Client: My target is a retrotransposon gag domain-containing protein from the gambiae species complex, possibly just one domain of it: MMSSGTLCELLRKQYSPQVAVFRERTVFYNARQEPGESVTVWYGRLKKLSVDCRFGENLEAILLDKFVTGLRSGMIMDRLCEENEGLTLELALELAVNKECALKSEVAGAGAGLC

My starting design is a 65-residue minibinder: MSEKDKKLLKIAEEFDKHAEKKQELEDEWYKNFKNFAESAKIFKAMAKLVEEMIRLHDEFNELLQ

The two are predicted to dock like this:
């Protein structure tokens, strides 16, 4: 029978790979779109943060949900939340970029017309 | 079994309980995928759980050395 010291070391070795992944996941779970960060840059940052998170086959689904839930703009988020269960990551990115462009054009047009 | 060994085994047990809860949250997320209000809650809960698991692991290693 293994000694208690040997048992503790085996348990430690079992946990260490998980904790390395958890350190990466902490950054991913806490990430949110920063002020001034475009939706495209936000997505790129999420992809980078996910590299060592080992989400496996769930990666695309987790990226979709985190991309949407981490958006800074309520109006872009609302546009994406109008979609039903047919929303894909690709469609979400396309819709987010289009809505961001529309919002920027609205602000630019208002500024030009009022200034 | 020494008091140190009892502490180490207790920390490992708590770590495993959090890992089980974490797996339950991951399963719940998968069942509620694309429910963005629920996903936001689950991501916050996940962050808290993994932060606690990291602290337990660090305490375990501190005592083991």
């Amino acid at each position: 029978m293994m000694s208690s010291g040997t048992l503790c070391e085996l348990l430690r070795k079992q946990y260490s790979p998980q904790v390395a992944v958890f350190r990466e996941r902490t950054v991913f779970y806490n990430a949110r779109q920063e002020p001034g960060e475009s939706v495209t840059v936000w997505y790129g940052r999420l992809k980078k943060l996910s590299v060592d998170c080992r989400f496996g086959e769930n990666l695309e689904a987790i990226l979709l949900d985190k991309f949407v839930t981490g958006l800074r703009s309520g109006m872009i988020m609302d546009r994406l939340c109008e979609e039903n269960e047919g929303l894909t990551l690709e469609l979400a990115l396309e819709l987010a970029v289009n809505k961001e462009c529309a919002l920027k054009s609205e602000v630019a047009g208002a500024g030009a017309g009022l200034c | 079994m020494s008091e140190k060994d009892k502490k180490l085994l207790k920390i490992a047990e708590e770590f495993d309980k959090h890992a089980e809860k974490k797996q339950e949250l991951e399963d719940e997320w998968y069942k509620n995928f694309k429910n963005f209000a629920e996903s936001a809650k689950i991501f916050k809960a996940m962050a808290k759980l993994v932060e606690e698991m990291i602290r337990l692991h660090d305490e375990f290693n501190e005592l083991l050395q």

What is the site like?

Consultant: It is mostly helical, and the binder lays two helices along it. Target Cys8, Arg12, Tyr15 and Val19 lie toward one end, with Phe22, Arg23, Arg25 and Tyr29 in the middle. At the other end, target Asp65 and Leu87 sit by the binder's connecting loop. The structures are computed, and every effect on binding comes from a calculated interface score rather than an experiment.

Client: Take H57Y+N61A, in the second helix. Binder His57 hydrogen-bonds to target Ser16 and touches Val19, while binder Asn61 hydrogen-bonds to target Arg12.

Consultant: This variant is far superior by the score and becomes the parent sequence. The tyrosine lies against target Tyr15, Ser16 and Val19, and the alanine has no lasting contact. The larger ring probably covers this patch better, though neither substitution is isolated.

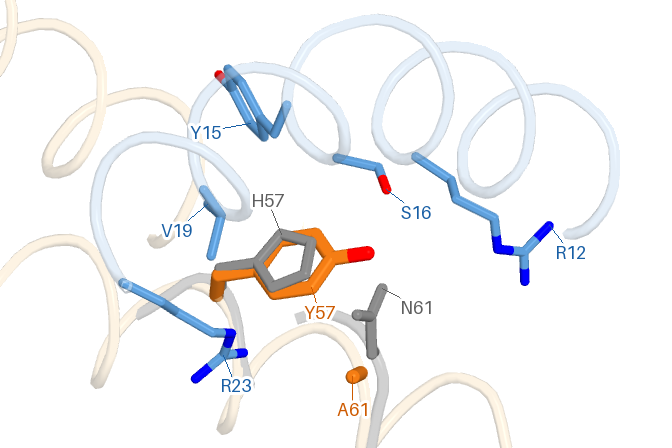
H57Y+N61A near target Arg12, Tyr15, Ser16 and Val19, with old side chains gray, new ones orange and target residues blue. Dashes in these pictures mark polar contacts in a single prediction; the discussion ignores those that don't recur across predictions.

Client: What about E26R+F36I? The binder's glutamate forms a salt bridge with target Arg25, and its phenylalanine nestles among target Asp65, Val68, Thr69, Cys81 and Leu87.

Consultant: It is far inferior by the score, with no reliable placement on the target. Charge repulsion or loss of the broad ring could be responsible.

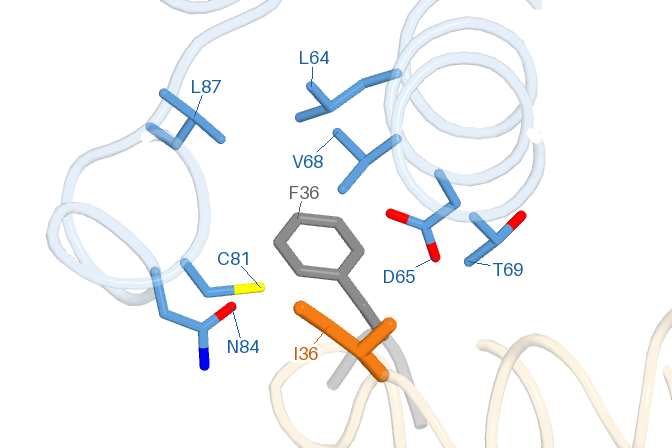
F36I, laid onto the earlier design's pose, near target Val68, Thr69 and Leu87.

Client: And K22L+A47Y+Y57L+L64E? In order, the old residues meet target Phe22, the fringe of Tyr29, the Tyr15 patch and Cys8.

Consultant: By the score it is far inferior, and the complex is too uncertain to read contacts from. Removing the ring at binder position 57 or crowding position 47 might contribute.

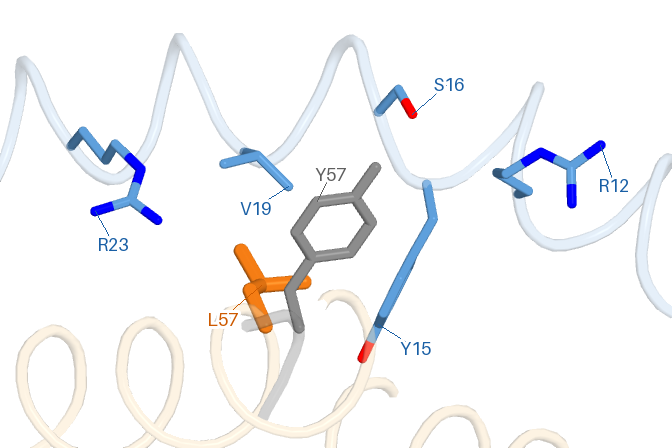
Y57L beside target Tyr15, Ser16 and Val19.

Client: What does K34G do? This binder loop lysine touches target Leu64 and hydrogen-bonds to the backbone of target Leu87, while its own backbone bonds to target Asp65.

Consultant: The score is essentially unchanged, so the parent sequence stays. Glycine keeps only the backbone bond, which suggests that the lysine side chain is dispensable here.

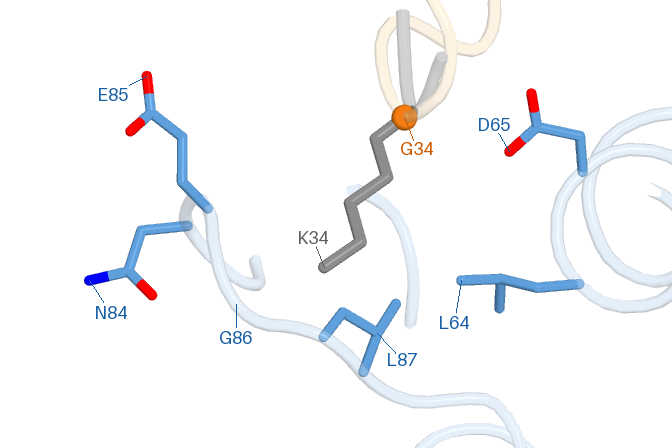
K34G near target Leu64, Asp65 and Leu87.

Client: Suppose it comes within F33L+K34G+Y57Q+D58E. Binder Phe33 touches target Ala61, Leu64 and Asp65, binder Tyr57 covers target Tyr15, and binder Asp58 pairs with target Arg23.

Consultant: That combination is far inferior by the score and yields no dependable binding geometry. Since K34G alone is tolerated, suspicion falls on the other substitutions, two of which remove aromatic rings.

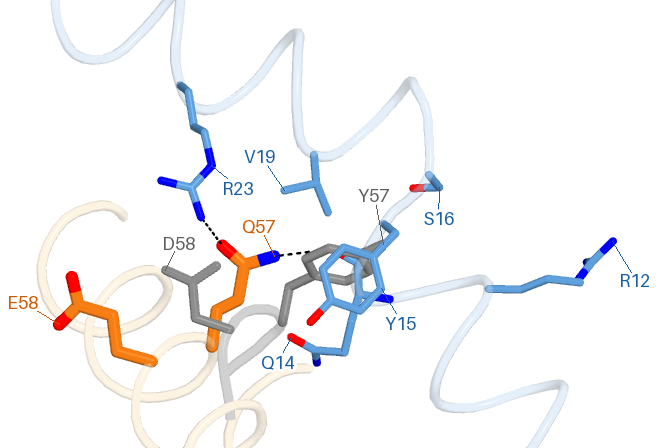
Y57Q+D58E near target Tyr15, Val19 and Arg23.

Client: How about D5M+N35P+S39R+M46Y? Binder Asp5 and Ser39 hydrogen-bond to target Ser4 and Asp65 respectively. Binder Asn35 has no regular partner, and binder Met46 rests on target Tyr29.

Consultant: The result is far inferior by the score. The new methionine touches target Ser4, Leu7 and Cys8, the arginine pairs with target Asp65, and the tyrosine hydrogen-bonds to target Arg25. These contacts don't explain the drop, but binder Trp29, Phe33 and Lys34 each lose a partner, so the loop region may be disturbed.

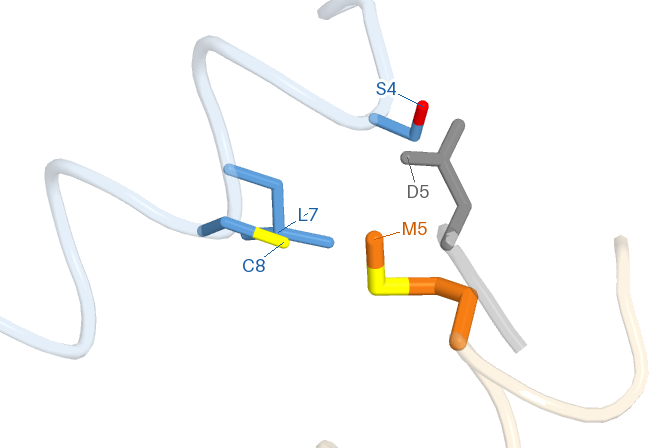
D5M beside target Ser4, Leu7 and Cys8.

Client: What happens with V50M? Binder Val50, midway along the second helix, touches target Phe22 and Thr26.

Consultant: It is superior by the score and is carried forward. Methionine keeps target Phe22 and trades Thr26 for Arg25 and Tyr29. Its longer, flexible side chain probably spans the two aromatic residues as valine cannot.

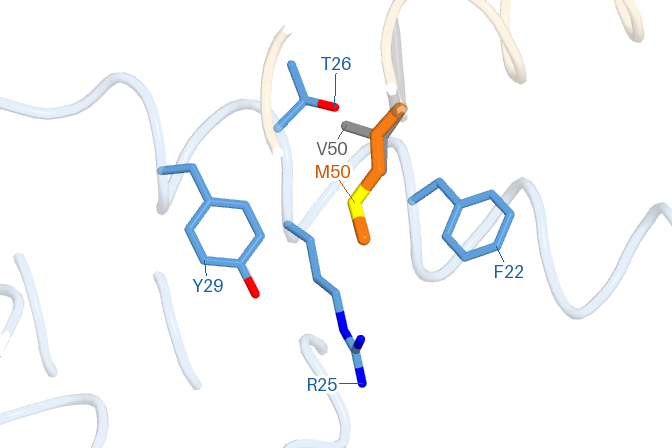
V50M among target Phe22, Arg25, Thr26 and Tyr29.

Client: And M1L+Y30R? Binder Met1 has no consistent contact, and binder Tyr30 only grazes target Asn58.

Consultant: The variant is about level with the parent sequence and isn't kept. Leucine finds no partner and arginine just brushes the same asparagine, as might be expected at peripheral positions.

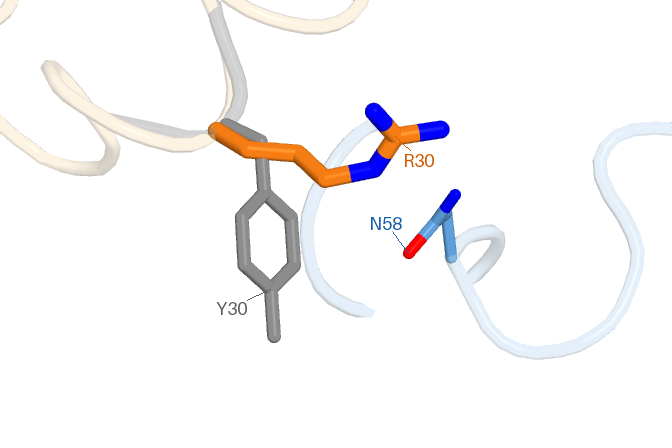
Y30R beside target Asn58.

Client: Consider A12V+M46G. Binder Ala12, in the first helix, touches target Leu11 and Tyr15, with a backbone hydrogen bond to the latter. Binder Met46 lies on target Tyr29.

Consultant: This pair is inferior by the score. Valine keeps only target Leu11, and glycine loses the contact with target Tyr29. Valine may be too bulky for a close approach, while glycine removes packing and tends to weaken helices.

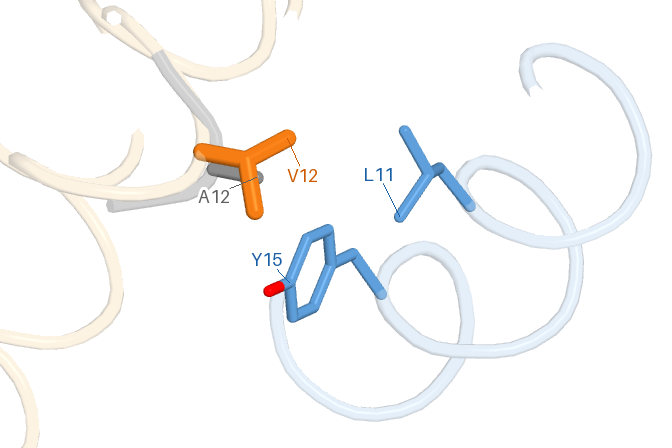
A12V near target Leu11 and Tyr15.

Client: What of W29Y+A37P+S39V+A61N? Binder Trp29 touches target Asn58, Ala61 and Ile62, and both it and binder Ser39 hydrogen-bond to target Asp65. Neither binder alanine has a stable contact.

Consultant: It is superior by the score, and all four substitutions enter the parent sequence. The tyrosine keeps the hydrogen bond and sits against target Ile62 and Asp65, while the valine meets target Asp65 and Thr69. The proline has no partner, and the restored asparagine skims target Arg12. A snugger fit around the aspartate is plausible, but no single substitution can take the credit.

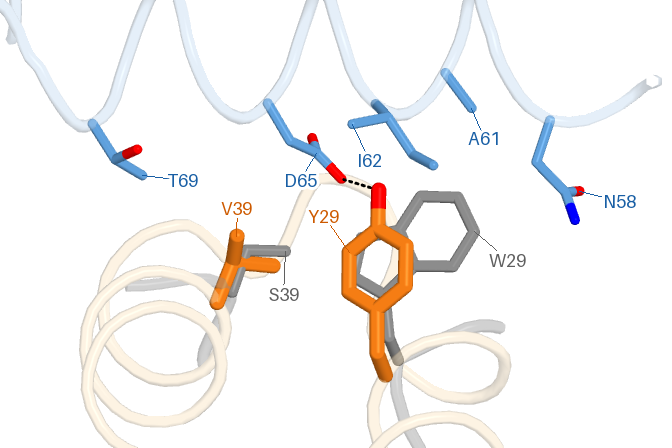
W29Y+S39V near target Ile62, Asp65 and Thr69.

Client: How does A47E fare? Binder Ala47 is only just within reach of target Thr26, Tyr29 and Asn30.

Consultant: By the score, it is inferior. Glutamate presses against target Tyr29 and Asn30, but binder Glu51 loses its hydrogen bond to that asparagine. A second acid one helical turn away may crowd or repel it.

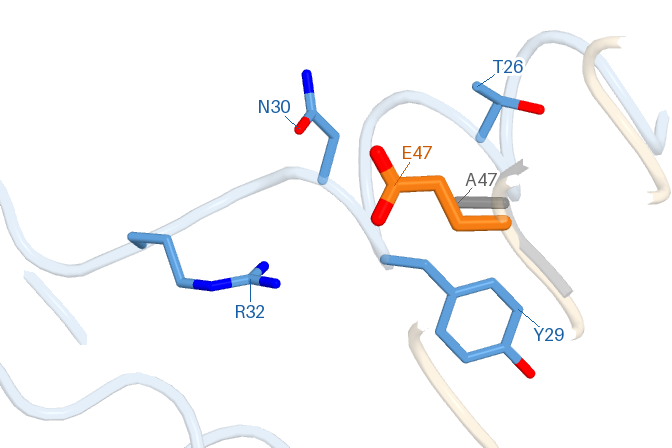
A47E beside target Thr26, Tyr29 and Asn30.

Client: And F15I+I54E? Binder Phe15 touches target Tyr15 and Val19, and binder Ile54 touches target Phe22 and Arg23.

Consultant: That variant is inferior by the score. The glutamate gains a salt bridge to target Arg23 and a hydrogen bond to Thr26 but gives up Phe22, and the new isoleucine loses target Val19. The polar gains apparently don't repay the lost hydrophobic packing.

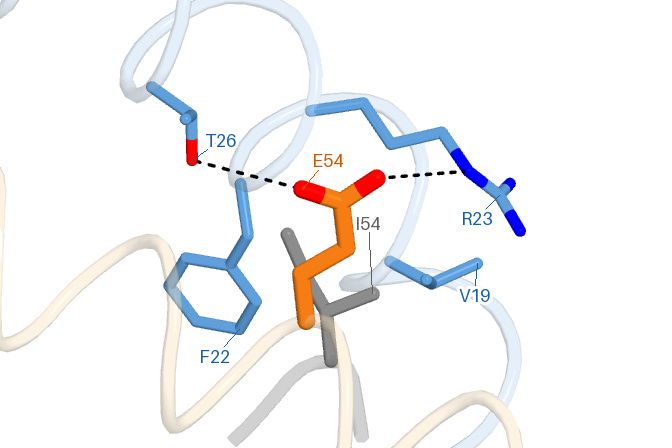
I54E near target Phe22, Arg23 and Thr26.

Client: What about A40I+E51R? Binder Ala40 meets target Thr69, while binder Glu51 touches target Thr26 and hydrogen-bonds to Asn30.

Consultant: The score hardly moves, and the parent sequence stands. Isoleucine keeps the threonine contact, while arginine makes only glancing ones. The hydrogen bond may matter little, unless the two effects cancel, so its loss may not explain A47E either.

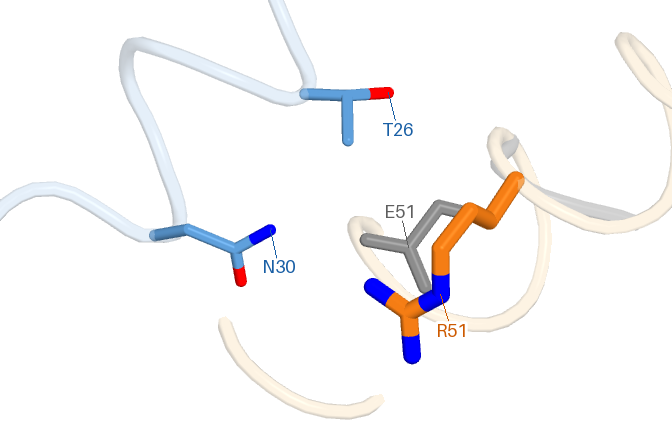
E51R beside target Thr26 and Asn30.

Client: Take Y57I+L64V. Binder Tyr57 now contacts target Arg12, Tyr15, Ser16 and Val19, and binder Leu64 contacts target Cys8, Glu9 and Arg12.

Consultant: It comes out far inferior by the score, without a trustworthy docked arrangement. Both replacements are smaller and branch near the backbone, which could cost reach and helix stability.

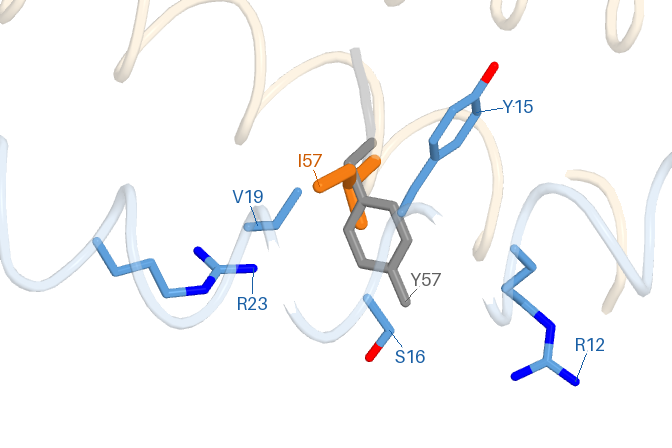
Y57I, laid onto the earlier design's pose, near target Arg12, Tyr15 and Val19.

Client: And D16S+K34G+F43L+Y57E? Binder Asp16 hydrogen-bonds to target Tyr15, which binder Tyr57 also touches. Binder Lys34 reaches target Glu85 and Leu87, and binder Phe43 spans target Tyr29, Asp65 and Lys66.

Consultant: This set is far inferior by the score. Serine scarcely reaches target Tyr15, glycine keeps just its backbone bond, and leucine retains only target Tyr29. Glutamate bonds to target Ser16 and Arg23 but leaves Tyr15. Thinner packing at several places is the likely cause.

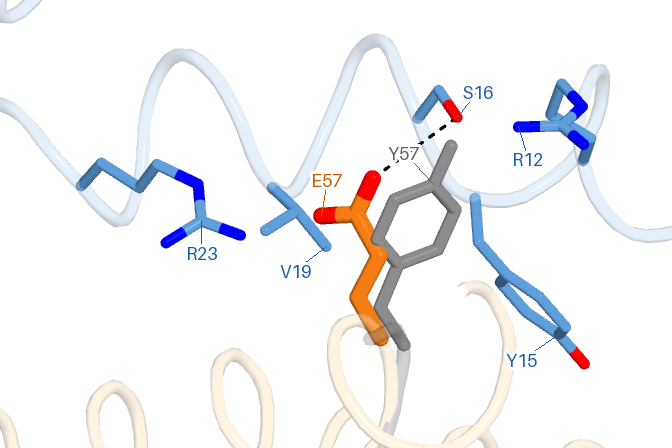
Y57E near target Tyr15, Ser16, Val19 and Arg23.

Client: What of A12P+M46R+Y57H+F60Y? Binder Ala12 and Tyr57 both touch target Tyr15, binder Met46 touches target Tyr29, and binder Phe60 meets target Cys8 and Arg12.

Consultant: By the score it is far inferior, and no convincing complex emerges. Proline inside the first helix is one suspect, and losing the tyrosine is another.

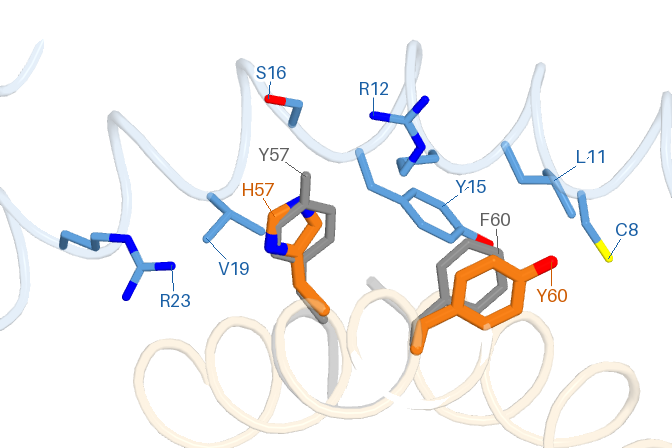
Y57H+F60Y, laid onto the earlier design's pose, near target Cys8, Arg12 and Tyr15.

Client: How about D16E+K34I+F36Y+A47H? Binder Asp16 bonds to target Tyr15, and binder Lys34 to target Asp65, Glu85 and Leu87. Binder Phe36 occupies the patch around target Val68, and binder Ala47 skirts target Tyr29.

Consultant: The variant is far inferior by the score. Glutamate and tyrosine preserve the old contacts, but isoleucine loses all of the lysine's, and histidine pushes against target Thr26, Tyr29 and Asn30. A loosened loop or crowding at binder position 47 could account for it.

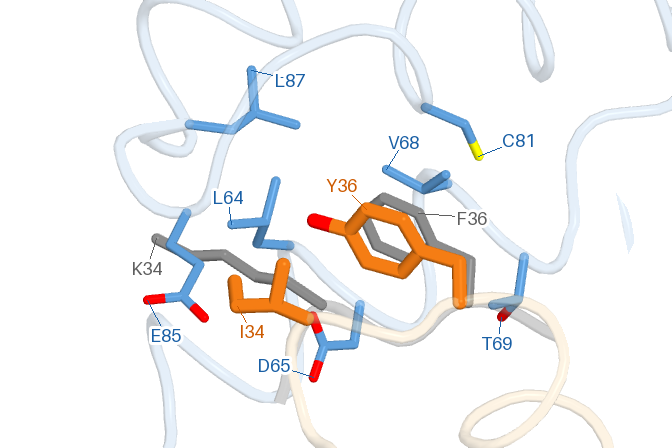
F36Y+K34I near target Asp65, Val68, Glu85 and Leu87.

Client: And F15S+F43R+M46W+D58R? Binder Phe15 touches target Tyr15 and Val19, binder Phe43 and Met46 share target Tyr29, and binder Asp58 pairs with target Arg23.

Consultant: It is far inferior by the score, and its position on the target is unresolved. Two phenylalanines are gone and an attractive charge pair becomes a potentially repulsive one, so several causes are possible.

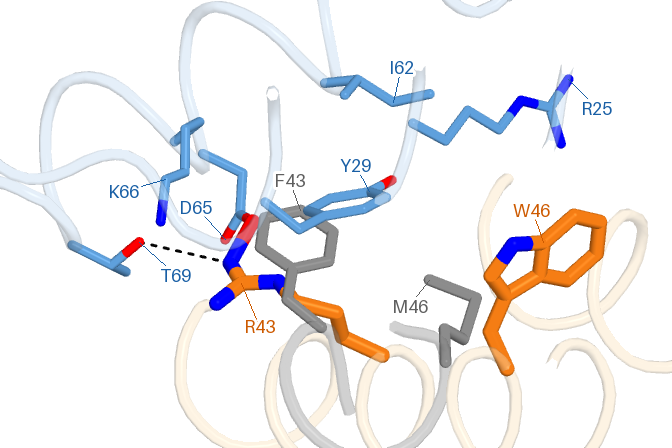
F43R+M46W near target Tyr29, Asp65 and Lys66.

Client: What does E26D+K34W do? Binder Glu26 pairs with target Arg25, and binder Lys34 hydrogen-bonds to target Asp65, Glu85 and Leu87.

Consultant: This one is inferior by the score. Aspartate loses the salt bridge, presumably because it is shorter. Tryptophan touches target Glu85 but makes none of the hydrogen bonds, even the backbone bond that glycine preserves. Either loss might matter.

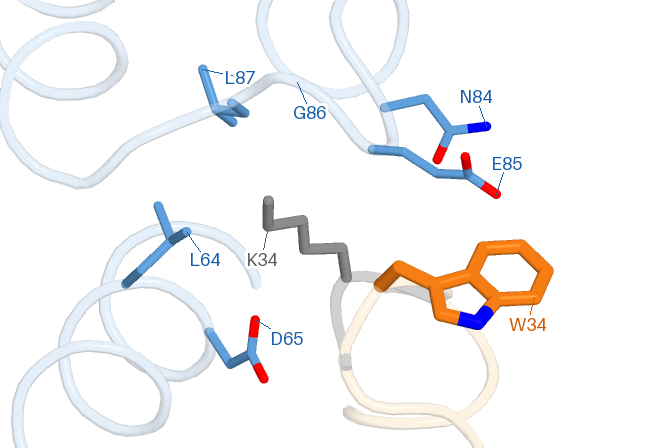
K34W near target Asp65, Glu85 and Leu87.

Client: Which design is best overall?

Consultant: The one carrying W29Y+A37P+S39V+V50M+H57Y, with binder position 61 back to its original asparagine: MSEKDKKLLKIAEEFDKHAEKKQELEDEYYKNFKNFPEVAKIFKAMAKLMEEMIRLYDEFNELLQ

It is far superior to the start by the score, and its interface is predicted with confidence.

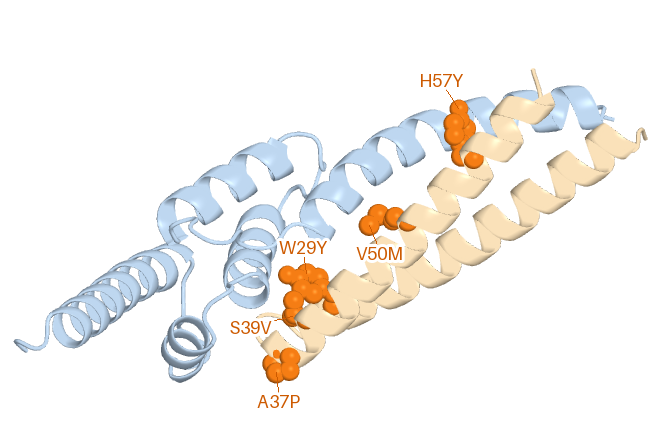
The whole final complex, with the target pale blue, the binder pale orange and side chains that differ from the start as orange spheres.

Client: So what does this target want from a binder?

Consultant: The predictions favor aromatic and hydrophobic coverage along the whole site. Binder Tyr57 and Phe15 cover target Tyr15 and Val19. Binder Phe43, Met46, Met50 and Ile54 line the stretch from target Phe22 to Tyr29, and binder Tyr29, Phe36 and Val39 surround target Asp65. Only the long, flexible methionine at binder position 50 is an isolated gain, so the other preferences are inferred from combinations.

The favored design also keeps binder Glu26 and Asp58 opposite target Arg25 and Arg23, small residues at binder positions 12 and 47, and a backbone hydrogen bond from binder position 34 to target Asp65. Binder positions 1, 30, 40 and 51 appear more tolerant. The predictions argue against shrinking the contacting phenylalanines or binder Tyr57, trading hydrophobic packing for salt bridges, facing the target's arginines with positive charges, and putting bulky hydrophobic residues at binder position 34.